# Minibinder mutants against a DUF6876 protein

The target was a DUF6876 domain-containing protein from Bacteroidota. Its binding site combined a short stretch of strand and loop with a helical surface bearing aromatic, small and acidic side chains.

Every structure and binding outcome here is a computational prediction rather than an experimental measurement.

Target sequence: MKKPDISANEFYNHFIGTENYYRYPFGLLLTDGVKAVADEEKCYWFLDAIASYQFEEKFKNREFQVWKIERIENTKFKLSATNGNNKVLVSQDIEFSDFFFSEFTIWKEGDVLLLPSEH

Starting minibinder, 71 residues: MKQLVVAADPIDDNGEILFVAIIEIDSSKNGKKPTARPLGVEWVTEEEAERLAKELGAKLIDVEEFNRLTQ

Backbone model:
């Protein structure tokens, strides 16, 4: 089966701002774009992972975080987090996911999870 | 030195559905802050959260108490 080489961010780039914020656990807020991708692509597990990592000390004073999932091969992905200066804070292997796209990036700005196109 | 906690955030108005994070806290006596390692997350009822905490030998806490434990 041929894997798509398309970023979710490219497919959902029509989200250029947000009209609504949706509550997520632990004080997070989702934009229209993040909620749409999570609903349509069934990737709430990615948001859950982001939320759980906020308990680690290295994230407590991080006003800006870049979270990414990237297909390594087939159903295997890598989940990673960096700061705004490309410093790697987290790298985690995801052994299985049926996420359709090859890549999806979410920015965390304060308590808000947003698509880069919505910034 | 190591302990498990179940940190919960009630999601609905009645607090019947919780989002919980299972977290390992490693306390050090060498002057370092405790470290926290998330082990997993679940969407559960209050009863399920209590059962999960009991089965793990973990304390069911809120975020405020987690912050106090990791100062």
């Amino acid at each position: 089966m041929k894997k798509p080489d398309i970023s979710a961010n490219e497919f959902y780039n029509h989200f250029i701002g947000t009209e609504n914020y949706y509550r997520y656990p632990f004080g997070l807020l989702l934009t229209d774009g993040v909620k749409a991708v999570a609903d349509e692509e069934k990737c709430y597990w990615f948001l859950d992972a982001i939320a759980s990592y906020q308990f680690e000390e290295k994230f407590k004073n991080r006003e800006f975080q870049v979270w990414k999932i990237e297909r390594i091969e087939n159903t295997k992905f890598k989940l990673s987090a960096t700061n705004g200066n490309n410093k790697v804070l987290v790298s985690q292997d995801i052994e299985f996911s049926d996420f359709f796209f090859s890549e999806f990036t979410i920015w965390k700005e304060g308590d808000v999870l947003l698509l880069p196109s919505e910034h | 030195m190591k302990q498990l906690v179940v940190a919960a955030d009630p999601i609905d108005d009645n607090g019947e559905i919780l989002f919980v994070a299972i977290i390992e806290i490693d306390s050090s006596k060498n002057g370092k802050k405790p470290t926290a390692r998330p082990l997993g997350v679940e969407w559960v009822t209050e009863e399920e959260a209590e059962r999960l905490a009991k089965e793990l030998g973990a304390k069911l806490i809120d975020v405020e108490e987690f912050n106090r434990l990791t100062q």

On the target, Tyr24, Pro25 and Phe26 formed the strand-and-loop side, while Asp48, Ser52, Tyr53 and Phe55 lined the helical side, with Glu56 and Glu57 just beyond. The binder faced them mainly with three strands and its second helix. Each mutant was built from and compared with the baseline, meaning the best design up to that point.

## The binder's strands across the site

P38N, in the binder's third strand, scored below the starting baseline. Pro38 had rested against target Ser52 and Glu56, and the asparagine mutant could not be placed reliably on the target. A short polar amide may have given up the ring's packing without reaching a useful partner.

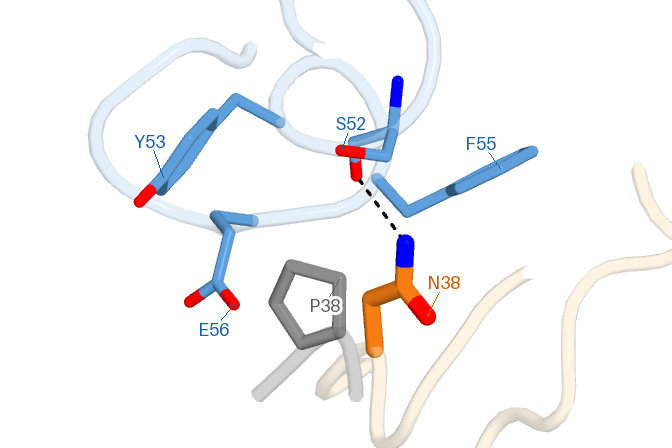
P38N near target Ser52, Tyr53, Phe55 and Glu56, with the old side chain in gray, the new one in orange and target residues in blue. In every panel, a dashed line is a polar contact in that particular model; only those that persist from model to model count as bonds in the text.

The calculation disfavored F19H, in the second strand. Binder Phe19 had lain against target Pro25, Phe26 and Asp48, but histidine yielded no dependable model of the complex. Its more polar ring was plausibly a poorer match for the nonpolar surfaces of Pro25 and Phe26.

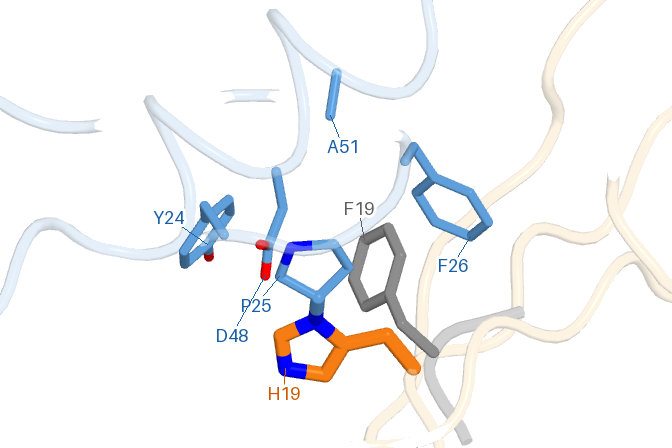
F19H among target Tyr24, Pro25, Phe26, Asp48 and Ala51.

The double mutant D9L/I23W scored below the baseline. In the binder's first strand, Asp9 had formed a salt bridge with target Arg23, touched Phe26 and hydrogen-bonded to that residue's backbone; in the second, Ile23 had met target Phe55. Leucine cannot make those polar interactions and tryptophan needs more room, but with the new arrangement uncertain, neither mutation could be singled out.

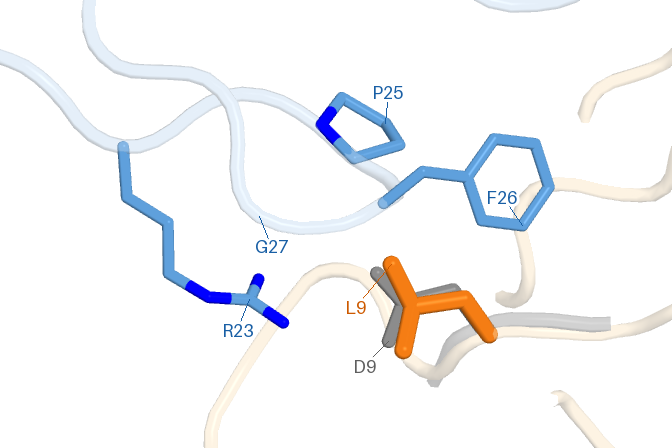
D9L, overlaid on the earlier design's pose, beside target Arg23, Pro25, Phe26 and Gly27.

D9F, tried alone, was disfavored. No trustworthy pose emerged to show whether the new ring reached target Phe26. Since a phenylalanine side chain offers neither a charge nor a hydrogen-bond acceptor, the result suggested that binder Asp9's polar interactions were worth more than added hydrophobic surface.

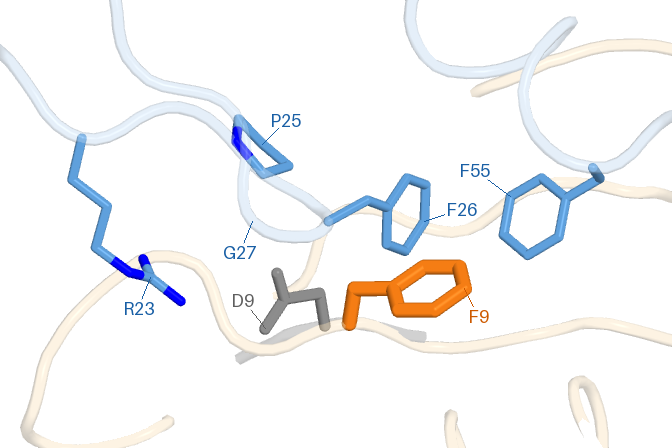
D9F superimposed on the earlier pose, with target Arg23, Pro25, Phe26 and Phe55.

With A36F, the binder scored below the baseline. Its third-strand Ala36 had only grazed target Phe55 and Glu56. Such light contact need not mean there is room for an aromatic ring, although crowding remained a guess because the mutant's position on the target was unresolved.

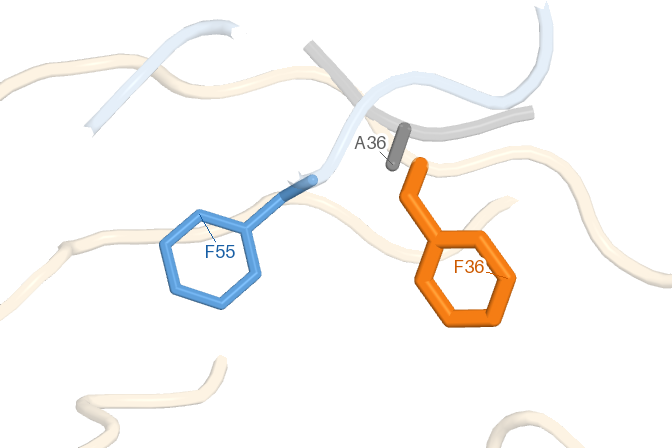
A36F next to target Phe55.

A7Y, in the first strand, was disfavored by the calculation. The methyl group of binder Ala7 had sat against target Phe55, whereas the tyrosine mutant had no well-defined placement. The much larger side chain may have kept the sheet from approaching closely.

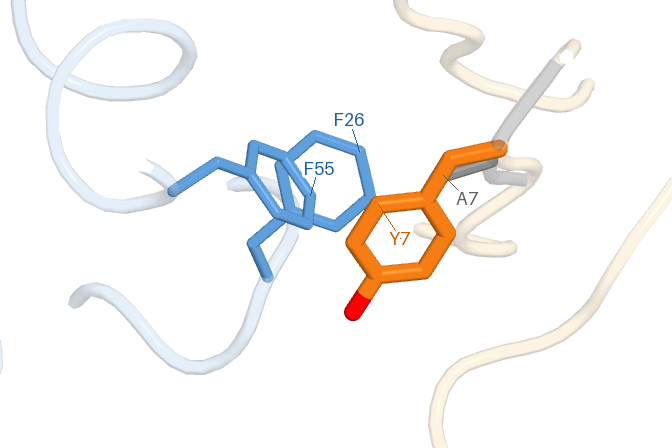
A7Y laid onto the earlier pose, alongside target Phe26 and Phe55.

## Around the target's Pro25 and Phe26

F19P scored above the baseline and was carried forward. Binder Pro19 kept the contacts with target Pro25 and Phe26 but no longer reached Asp48. Elsewhere, binder Val41 gained contact with Phe26, and the backbone of binder Pro10 lost its hydrogen bond to target Arg23. Proline usually suits a strand poorly because it lacks a backbone NH, so its smaller nonpolar side chain may have fitted this spot well enough to outweigh that cost.

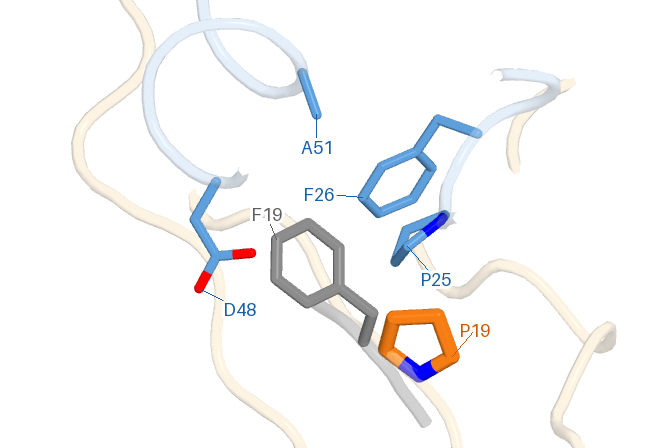
F19P facing target Pro25, Phe26, Asp48 and Ala51.

A8Y/D9F fell far below the new baseline. Binder Ala8 had made only glancing contact with target Phe26, while Asp9, now without its salt bridge, still touched Phe26 and hydrogen-bonded to its backbone. The mutant gave no reliable complex. Losing that bond was a likely contributor, given the earlier D9F result, but the tyrosine's share was unknown.

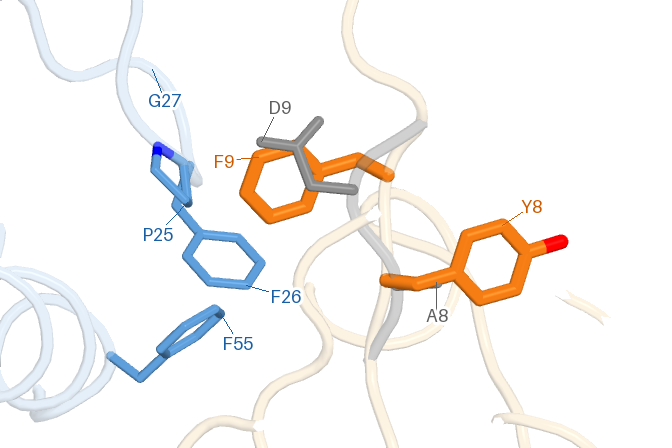
A8Y/D9F overlaid on the earlier pose, near target Pro25, Phe26, Gly27 and Phe55.

The calculation strongly disfavored D9V/A36H. Valine removed the binder carboxylate that had bonded to the backbone of target Phe26, and histidine put a ring where alanine had just brushed target Phe55 and Glu56. Either change could have done harm, and the predicted complex was too uncertain to separate them.

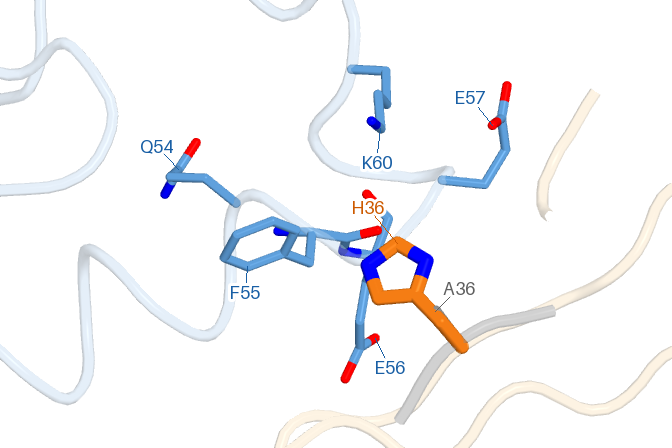
A36H placed on the earlier pose, with target Gln54, Phe55, Glu56, Glu57 and Lys60.

## Along the target's Ser52 and Phe55

I23Y scored far below the baseline. Binder Ile23 had made a hydrophobic contact with target Phe55, and no convincing pose was found with tyrosine in its place. A longer, rigid side chain ending in a hydroxyl probably fitted badly where a branched aliphatic one had been.

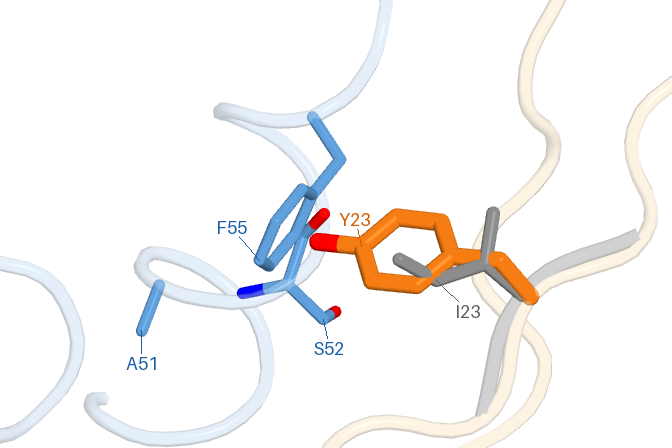
I23Y superimposed on the earlier pose, beside target Ala51, Ser52 and Phe55.

P38Y was disfavored. In this baseline, binder Pro38 nestled against target Ser52, Tyr53 and Glu56. The tyrosine's contacts could not be established, but its broad ring may have been hard to accommodate against the helix.

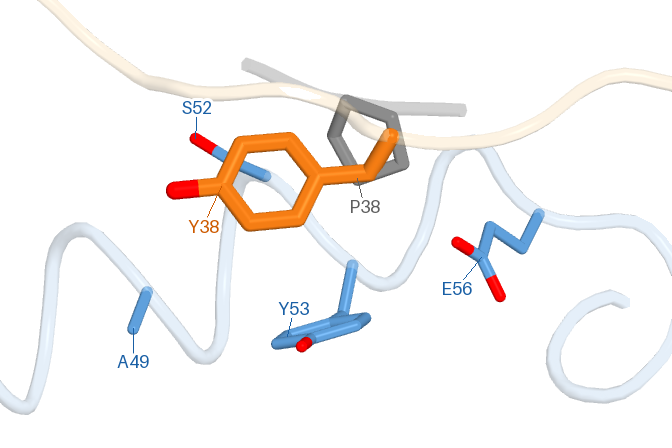
P38Y with target Ala49, Ser52, Tyr53 and Glu56.

The second-strand pair V20N/A21I came out far below the baseline. Binder Val20 had scarcely reached target Phe26, whereas Ala21 had touched both Phe26 and Phe55. Asparagine is a weaker strand former than valine, and isoleucine might have overfilled the space by the two rings. Without a reliable pose or either single mutant, both explanations stayed open.

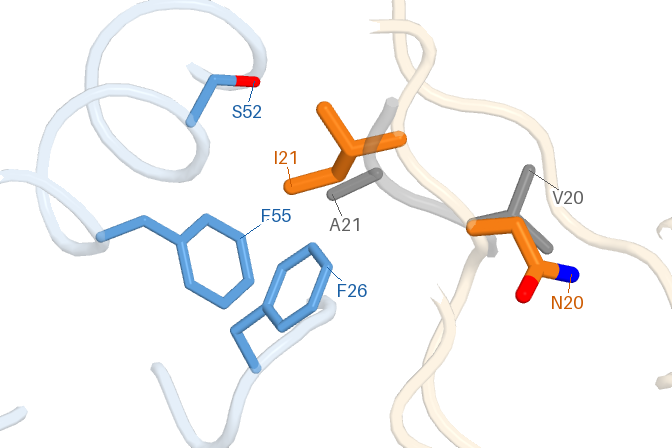
V20N/A21I near target Phe26, Ser52 and Phe55.

## Contacts with the target's two phenylalanines

D9Q scored below the baseline. Glutamine can accept a hydrogen bond, as binder Asp9 did from the backbone of target Phe26, yet this mutant had no settled position on the target. Polarity alone was apparently insufficient, and aspartate's shorter reach, its charge or both seemed to matter.

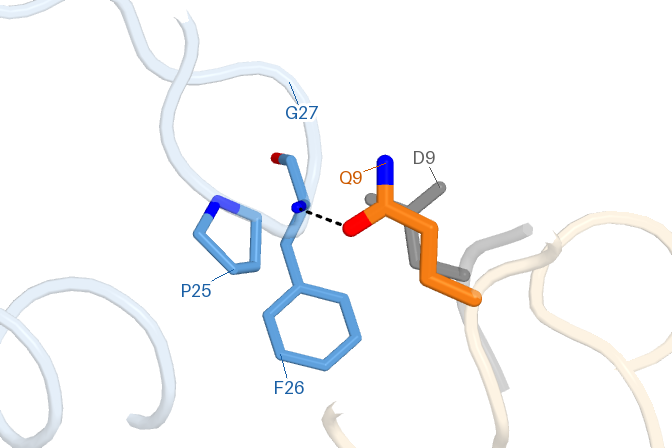
D9Q beside target Pro25, Phe26 and Gly27.

The calculation disfavored I23V. Binder Val23 still touched target Phe55, as isoleucine had, so the contacts alone did not explain the drop. Being one carbon shorter, valine may have packed less fully. Together with I23Y, this suggested a narrow preference for size and shape.

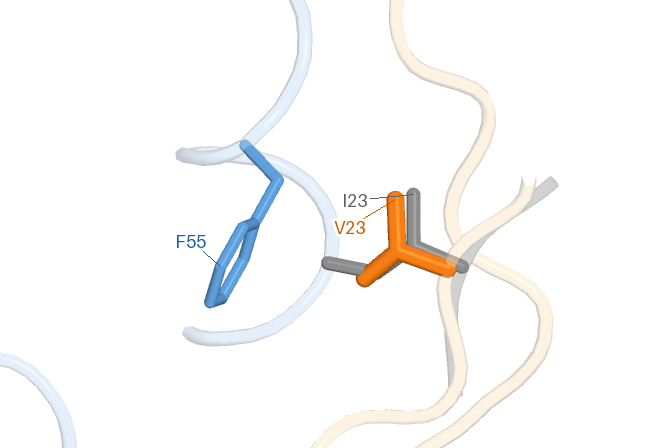
I23V against target Phe55.

P19L scored far above the baseline and replaced it. Binder Leu19 held on to target Pro25 and Phe26 and regained the Asp48 contact that proline had lacked. Around it, binder Asp9 picked up contact with Pro25, Trp43 shifted its packing from Pro25 to target Tyr44 and Asp48, and Val41 lost touch with Phe26.

Of the residues tried at binder position 19, leucine plausibly offered the best balance. It is less polar than histidine, more adaptable in shape than phenylalanine, and both longer and more compatible with a strand than proline. The original phenylalanine had touched the same target residues, which pointed to the quality of the fit as the difference.

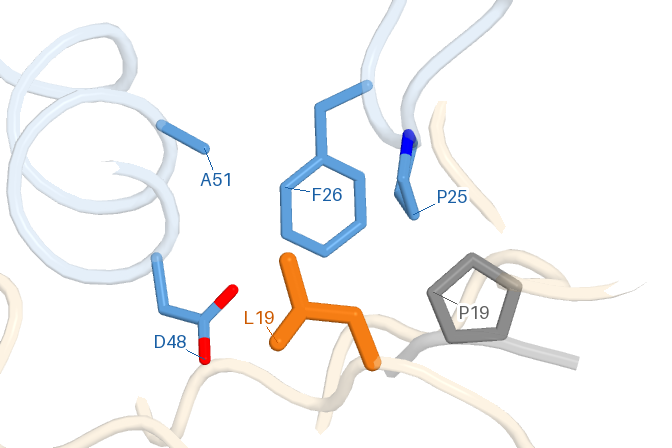
P19L among target Pro25, Phe26, Asp48 and Ala51.

## The target's helical face and acidic edge

A21V/P38K was favored by the calculation, and both mutations joined Leu19 in the baseline. Binder Val21 kept alanine's contacts with target Phe26 and Phe55 and also reached Ser52. Binder Lys38 lay along target Ser52 and Tyr53, as proline had, but added a hydrogen bond to Ser52 and made a backbone hydrogen bond with Glu56. Elsewhere, binder Ala7 gained contact with Phe26. Target Glu57 lost its salt bridge to binder Lys33, instead meeting Thr35 and forming a hydrogen bond with the backbone of Ala36.

Valine may have filled a small gap with a side chain well suited to a strand. Lysine supplied a backbone NH, but so had asparagine and tyrosine in earlier mutants, so any advantage probably also involved its long, flexible side chain. Neither mutation was tested alone, and the gain belonged to the pair.

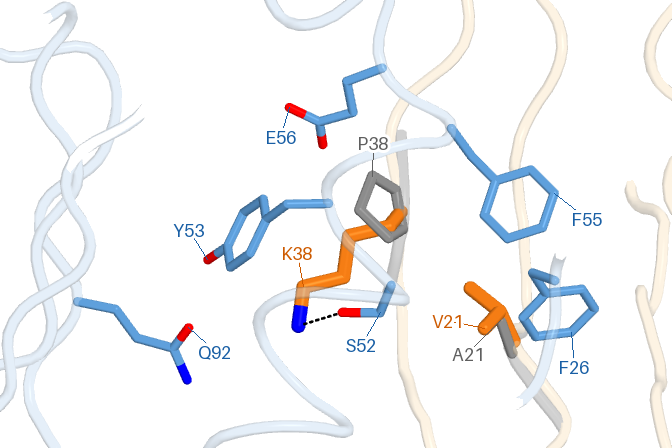
A21V/P38K with target Phe26, Ser52, Tyr53, Phe55, Glu56 and Gln92.

T35R scored about level with the baseline and was not kept. At this third-strand position of the binder, both threonine and arginine leaned on target Glu57. No salt bridge appeared despite the opposite charges, a reminder that placing a basic residue near an acid does not ensure that they pair.

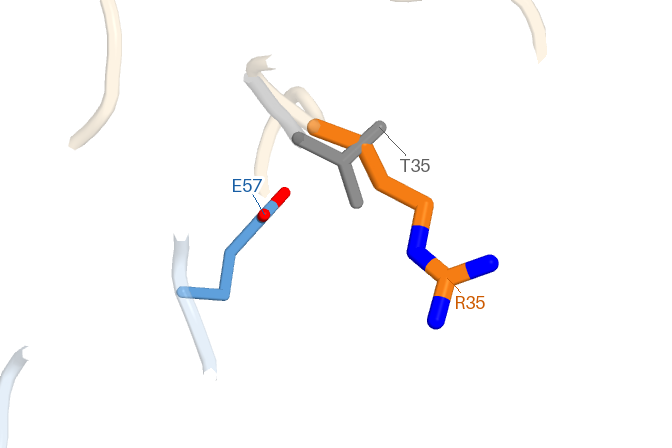
T35R next to target Glu57.

R37A/F66W was disfavored. Binder position 37 only skimmed target Glu56 before and after, and Trp66 in the second helix met target Phe55 as Phe66 had. The losses appeared at target Glu57, which no longer touched binder Thr35 or bonded to the backbone of Ala36. Either removing the arginine or enlarging the ring could have shifted the third strand.

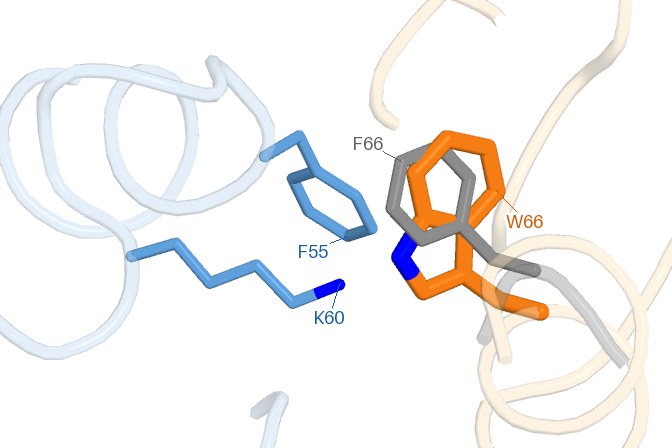
F66W beside target Phe55 and Lys60.

The calculation was essentially indifferent to A7V, so alanine stayed. Binder Ala7 had touched target Phe26 and Phe55, while Val7 touched only Phe55. Set beside the earlier A7Y result, this suggested that the position tolerated a little extra bulk without benefiting from it.

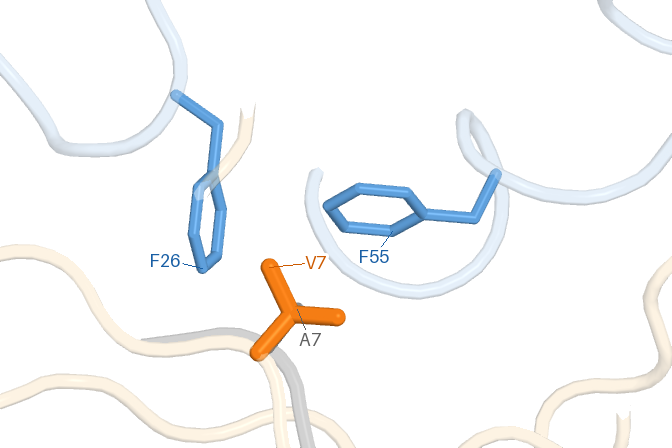
A7V near target Phe26 and Phe55.

## The interface as a whole

The best design overall was the one produced by A21V/P38K. It differed from the start by F19L/A21V/P38K, scored far above it and had a confidently predicted interface.

Final sequence: MKQLVVAADPIDDNGEILLVVIIEIDSSKNGKKPTARKLGVEWVTEEEAERLAKELGAKLIDVEEFNRLTQ

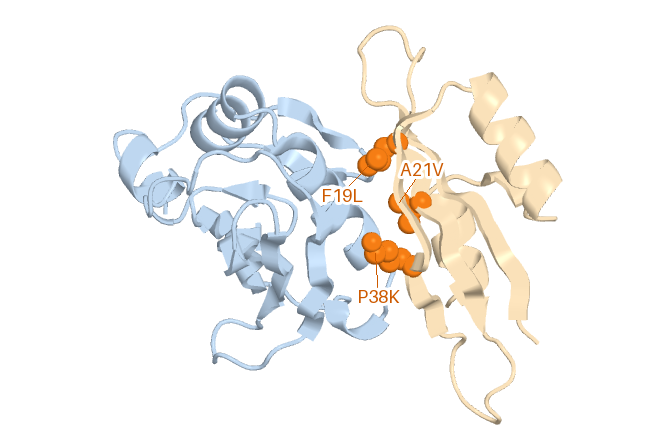
The whole final complex, with the target in pale blue, the binder in pale orange and the side chains that differ from the start as orange spheres.

The predictions favored a binder sheet that covered target Pro25, Phe26 and Phe55 with small or medium aliphatic side chains: leucine at position 19, isoleucine at 23, and alanine or valine at 7. Valine at 21 and lysine at 38 were favored as a pair, both meeting target Ser52. At binder position 9, aspartate, hydrogen-bonded to the backbone of target Phe26, was preferred to every replacement tried.

The modelled interface also rested on binder Ile11 against target Pro25, Val41 against Asp48 and Ser52, Trp43 against Tyr44 and Asp48, and Val63 against Phe26, although none of these was varied. Binder Phe66 added to the cover over target Phe55, while Thr35 and the backbone of Ala36 engaged Glu57.

On the binder, the calculations argued against tyrosine at 7, 23 or 38, phenylalanine at 36, histidine at 19, asparagine at 38 and shortening Ile23 to valine. In general, predicted binding benefited from closely fitting aliphatic side chains and preserved backbone hydrogen bonds, and every mutant that introduced an aromatic side chain scored below its baseline.